The target was a nicotinamidase from Bacteroidota, possibly one domain of a larger protein. The site combined several loops with parts of neighboring helices, offering aromatic, aliphatic and charged side chains. The binder was a 118-residue nanobody, numbered sequentially along its chain and not by an antibody scheme.

Target sequence: MKSEKAVPVVVVVDMLYDFIDGTLACLNSESAVKEAVKFINKHDDMVVAYICDHHPSNHSSFTEFGGVWPPHCVQGTRGGSVHDSFYSEILNKNSRPQRGNLFLKGEDPLKEQYSGYEAVNSVNGTLDNYIKMHAADQGDGDVYVCGIATEFCINATVRDLADSGRRVYLISDALAYVEREGHEKILKELSHYKNVTII

Starting nanobody: QVQLQESGGGLVQAGGSLRLSCAASGTSVSIYIFGWYRQAPGKERELVAGIPLLGYSGYADSVKSRFTISRDNAKNTVYLQMNSLKPEDTAVYYCAAKEPIAEEYGYWGQGTQVTVSS

Every structure and every effect on binding described here was computed, and none was measured. Each trial made one or more substitutions in the running best and was compared with it.

The first trial made Leu53→Val in the binder's CDR2, where leucine lay against target Phe152, Val178 and Glu179. Computed binding stayed about level, and the substitution was not kept. Valine retained Val178 and met Trp69 in place of the other partners, suggesting an even exchange of packing.

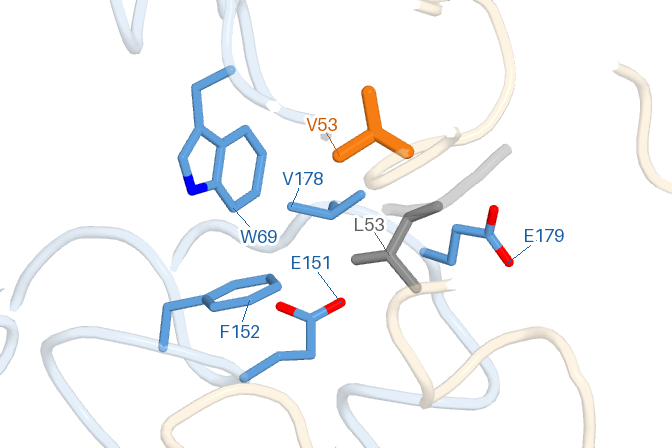
Leu53→Val, with the old side chain gray, the new one orange and target residues, including Trp69, Phe152 and Val178, blue. These views use one predicted model apiece and draw its polar contacts as dashes; the text counts only contacts that most of the models share.

Ser30→Tyr changed a CDR1 residue that hydrogen-bonded to target Glu181. Predicted affinity was lower, so serine stayed. The variant could not be placed reliably on the target. Tyrosine also has a hydroxyl, but carries it on a large ring that may not have fitted here.

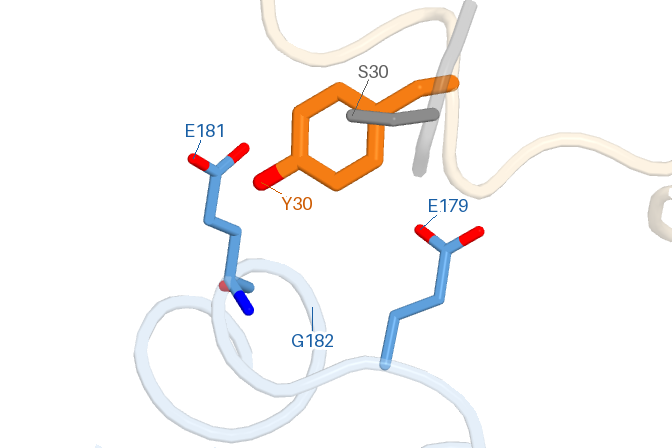
Ser30→Tyr near target Glu179, Glu181 and Gly182.

Next came Tyr59→Asn in CDR2 with Tyr105→Val in CDR3. These tyrosines only grazed target Thr63 and Val68, respectively. Computed binding went up, and the pair entered the running best. Asn59 still just brushed Thr63, Val105 made no lasting contact, and binder Leu53 lost its packing against Phe152. The contacts did not explain the gain, and neither substitution could be credited alone.

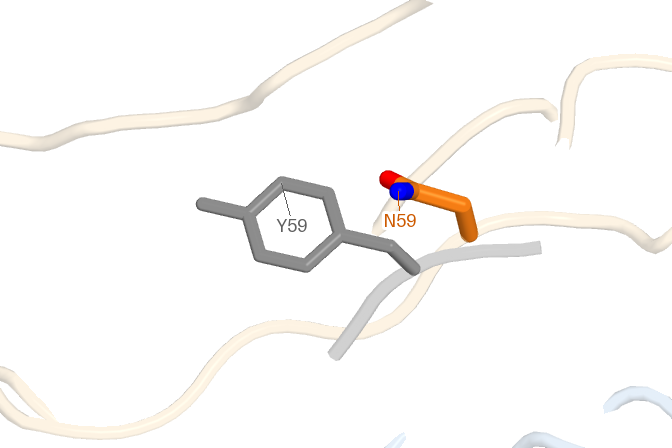
Tyr59→Asn, with no target residue near enough to be drawn.

Pro52→Gln in CDR2 was combined with Ile101→Arg in CDR3. The proline rested on target Val68 and Trp69, while the isoleucine sat among Tyr114, Phe152, Asn155 and Ala156. The result was a large predicted loss, and both were discarded. No dependable binding arrangement emerged. A long, charged arginine plausibly suited the isoleucine's largely nonpolar surroundings poorly, though the glutamine may also have contributed.

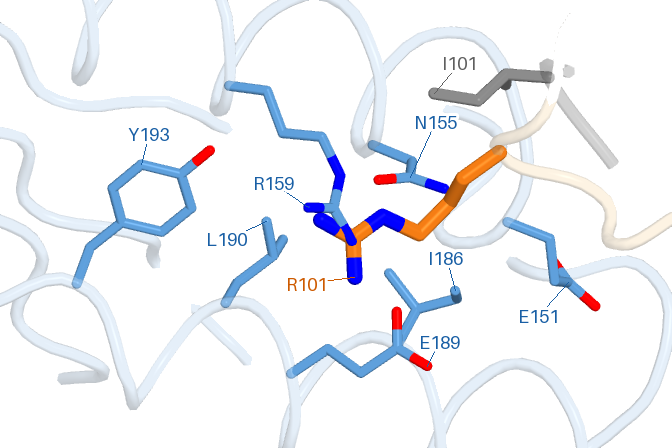
Ile101→Arg, with the variant laid onto the earlier design's pose, near target Glu151, Asn155, Arg159 and Glu189.

The following trial paired Ser30→Leu with Glu99→Thr. Ser30 hydrogen-bonded to target Glu181, and Glu99, in CDR3, formed a salt bridge with Lys185 while lying near the like-charged Glu189. Computed binding fell sharply, and the running best stood. The model left the binder's position uncertain. Leucine cannot make serine's side-chain hydrogen bond and threonine lacks glutamate's charge, so either change could have been responsible.

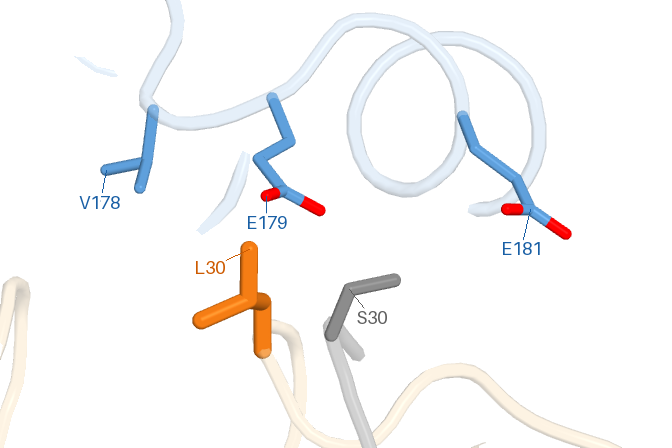
Ser30→Leu beside target Val178, Glu179 and Glu181.

Ile33→Ala shortened a CDR1 side chain that leaned on target Phe152, and Gly50→Val enlarged a CDR2 residue in slight contact with Val68. Together they were predicted to diminish binding greatly and were dropped. With no trustworthy pose, the cause remained open: alanine may have left a gap, or valine may have crowded a spot with room only for glycine.

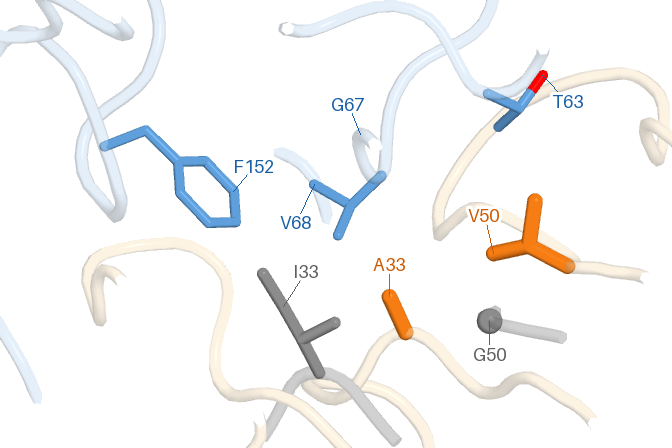
Ile33→Ala and Gly50→Val, with target Thr63, Gly67, Val68 and Phe152.

Pro52→Asn returned to the CDR2 residue resting on target Val68 and Trp69. This was predicted to boost binding and was carried forward. Asparagine kept both contacts and added a hydrogen bond to the backbone of Val68. The binder also shifted: its Leu53 moved from Trp69 back to Phe152, its Leu54 settled against Leu24 and Val178, and its framework Arg71 lost a salt bridge to Glu179.

The short amide probably supplied a polar anchor without sacrificing packing. Glutamine, one carbon longer, had been tried only alongside another substitution, so the two amides could not be compared cleanly.

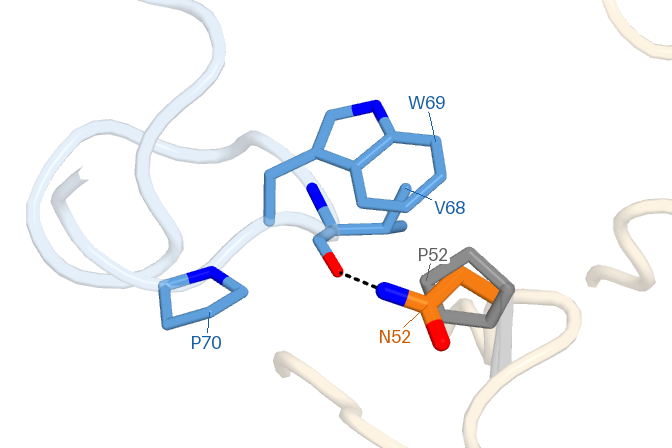
Pro52→Asn against target Val68, Trp69 and Pro70.

Leu53→Ile and Ile101→Leu then swapped isomers at two binder positions. Leu53 touched target Phe152 and Val178, and Ile101 touched Tyr114, Phe152, Asn155 and Ala156. Predicted affinity was much lower, and neither was retained. The model found no convincing placement. Since size and hydrophobicity were unchanged, shape at one or both positions was the likely cause.

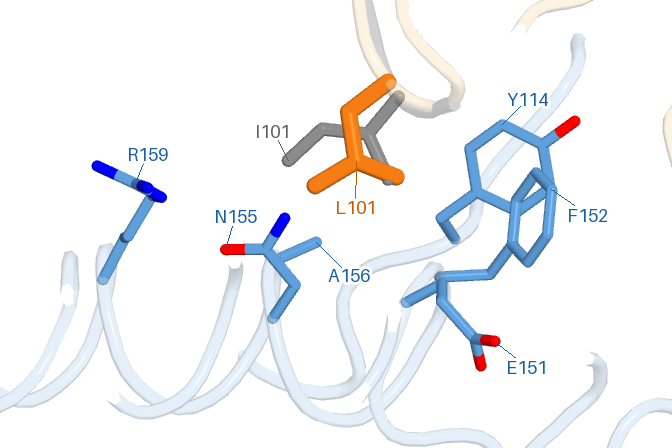
Ile101→Leu among target Tyr114, Phe152, Asn155 and Ala156.

Another trial combined Tyr56→His with Ile101→Leu. Tyr56, in CDR2, hydrogen-bonded to the backbone of target Thr23 and lay against Leu24 and Pro70, while Ile101 had the same partners as before. This pair was expected to hurt badly and was set aside. The pose was again unresolved. Histidine has a shorter reach than tyrosine, but suspicion also fell on the substitution shared with the previous trial.

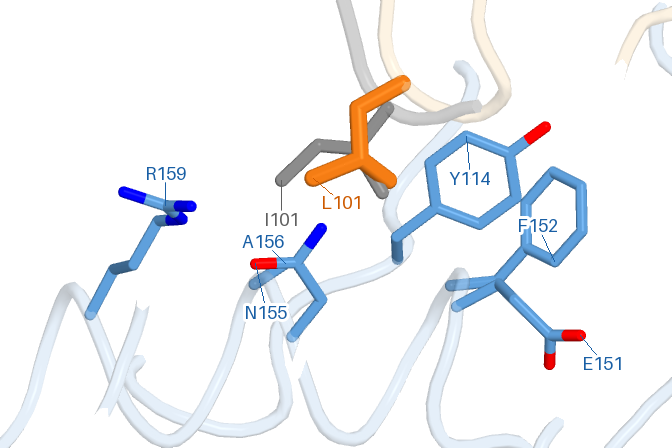
Ile101→Leu near target Glu151, Phe152, Asn155 and Arg159.

Ile101→Leu was then made alone, at the position bordered by target Tyr114, Phe152, Asn155 and Ala156. Computed binding went far down, so isoleucine remained. Once more there was no reliable pose. Isoleucine branches at the beta carbon and leucine one atom farther out, and this hollow apparently distinguished the two. Because this substitution sufficed for a large predicted loss, the preceding pairs revealed little about Ile53 or His56.

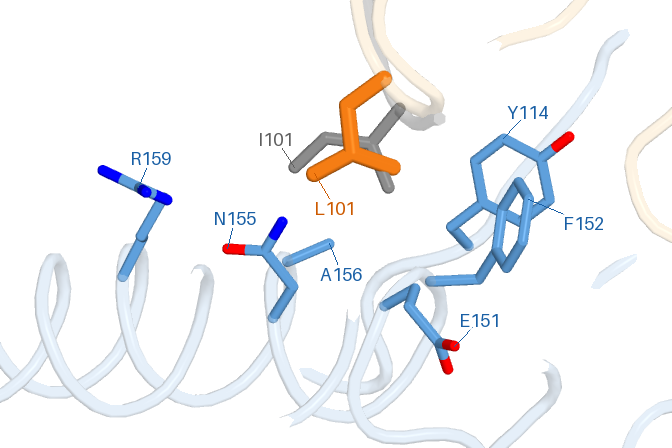
Ile101→Leu with target Tyr114, Glu151, Phe152, Asn155, Ala156 and Arg159.

Pro100→Gln altered the adjacent CDR3 residue, which lay against target Glu151 and Phe152. A predicted loss followed, and proline was retained. Glutamine kept both partners, although binder Tyr56 lost contact with Leu24. The local contacts offered no explanation, but proline's ring may have helped hold the loop in shape.

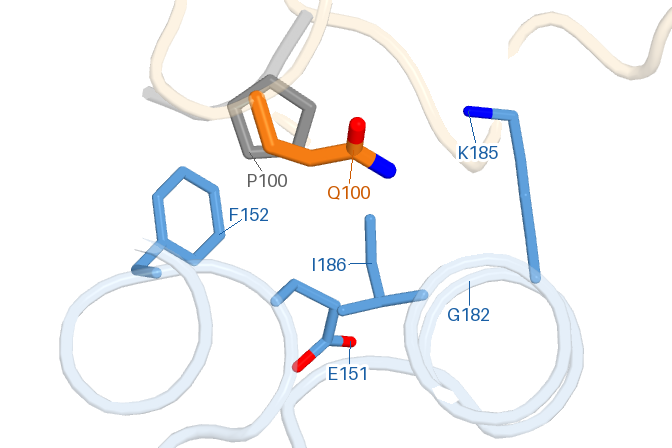
Pro100→Gln near target Glu151, Phe152 and Lys185.

In CDR2, Leu54→Phe replaced a side chain touching target Leu24 and Val178. Predicted affinity was higher, and this became the running best. Phenylalanine kept those partners and reached Cys26 and Trp69 as well, while binder Leu53 gained contact with Glu151. The broad ring probably filled this hydrophobic patch more completely.

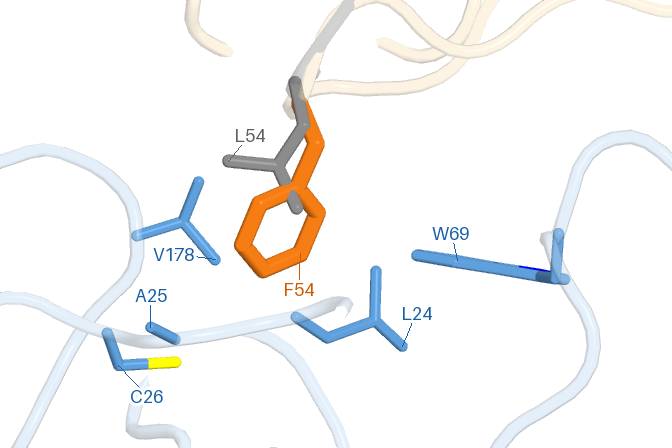
Leu54→Phe among target Leu24, Cys26, Trp69 and Val178.

Phe54→Asn put an amide in place of the ring that lay against target Leu24, Cys26, Trp69 and Val178. Computed binding dropped steeply, and phenylalanine stayed. Asparagine reached only Val178. Elsewhere, binder Ile33 gained packing against Phe152 and Glu99 no longer sat near Glu189, evidently without making up the difference. The order at position 54, phenylalanine above leucine and asparagine well below phenylalanine, suggested that nonpolar coverage mattered.

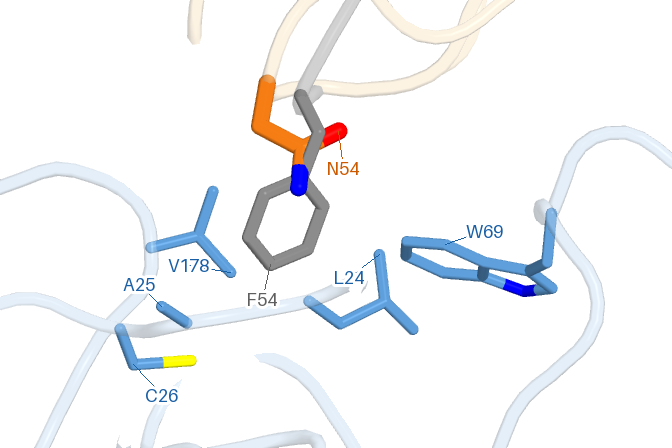
Phe54→Asn with target Leu24, Cys26, Trp69 and Val178.

Phe34→Asn in CDR1 was tried with Leu53→Pro. Phe34 had no consistent contact with the target, whereas Leu53 touched Glu151, Phe152 and Val178. The pair gave a predicted gain and was kept. Asn34 likewise made no consistent contact, and Pro53 touched only Phe152. Binder Ser30 gained a hydrogen bond to Glu179, and Glu99 was no longer close to Glu189. Proline may have stiffened CDR2 favorably, or reduced charge repulsion may have helped, but neither substitution was tested alone.

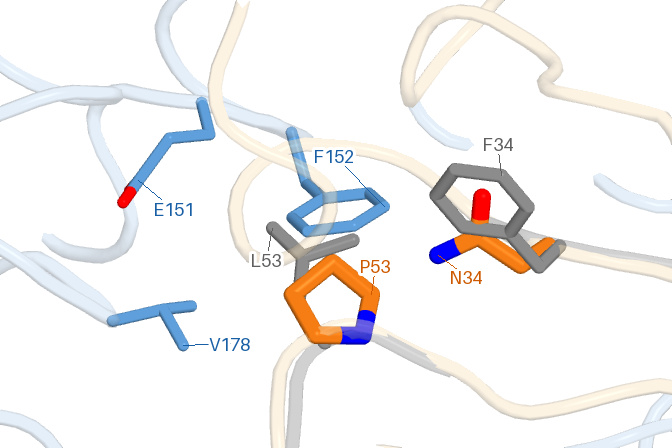
Leu53→Pro and Phe34→Asn, with target Glu151, Phe152 and Val178.

Ser28→Asn changed a CDR1 residue hydrogen-bonded to target Glu181. Predicted affinity was essentially unchanged, and serine was kept. Asparagine only skimmed Glu181, suggesting that this hydrogen bond contributed little.

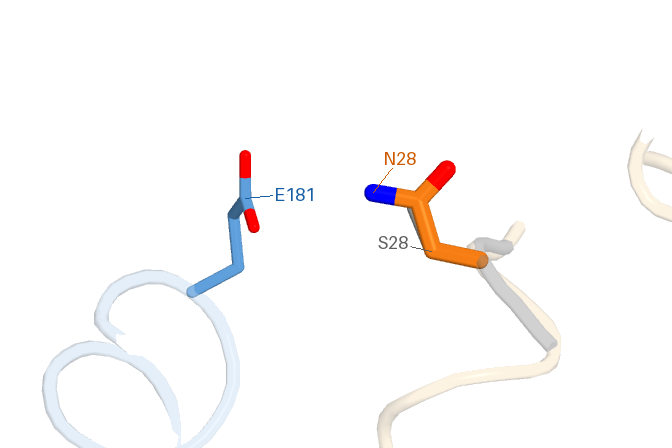
Ser28→Asn beside target Glu181.

The best design overall carried Phe34→Asn, Pro52→Asn, Leu53→Pro, Leu54→Phe, Tyr59→Asn and Tyr105→Val. Its computed binding was far better than that of the starting nanobody, and its interface was modelled with confidence.

Final nanobody: QVQLQESGGGLVQAGGSLRLSCAASGTSVSIYINGWYRQAPGKERELVAGINPFGYSGNADSVKSRFTISRDNAKNTVYLQMNSLKPEDTAVYYCAAKEPIAEEVGYWGQGTQVTVSS

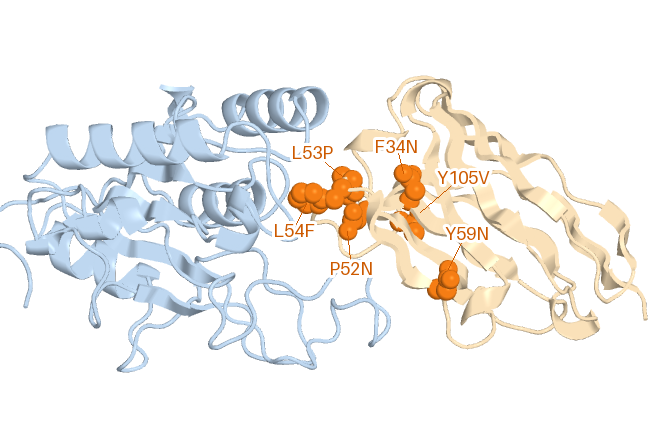
The whole final complex, with the target pale blue, the binder pale orange and side chains that differ from the start as orange spheres.

For this target, the predictions favored closely fitted nonpolar side chains supported by polar anchors. The clearest preferences were isoleucine at binder position 101, against target Tyr114, Phe152, Asn155 and Ala156, and a large hydrophobic ring at 54, against Leu24, Cys26, Trp69 and Val178. They also favored asparagine at 52, bonding to the Val68 backbone, proline at 100 beside Phe152, and a small polar serine at 30 near Glu179 and Glu181.

Binder Tyr56 at the target's Thr23 backbone, Glu99 opposite Lys185, and Ile31 against Glu181, Gly182 and Lys185 completed the modelled interface, though none was tested singly. Positions 28 and 53 appeared more tolerant. The predictions argued against a bulky ring at 30, a small polar residue at 54, glutamine in place of proline at 100, and even as modest a change as leucine at 101.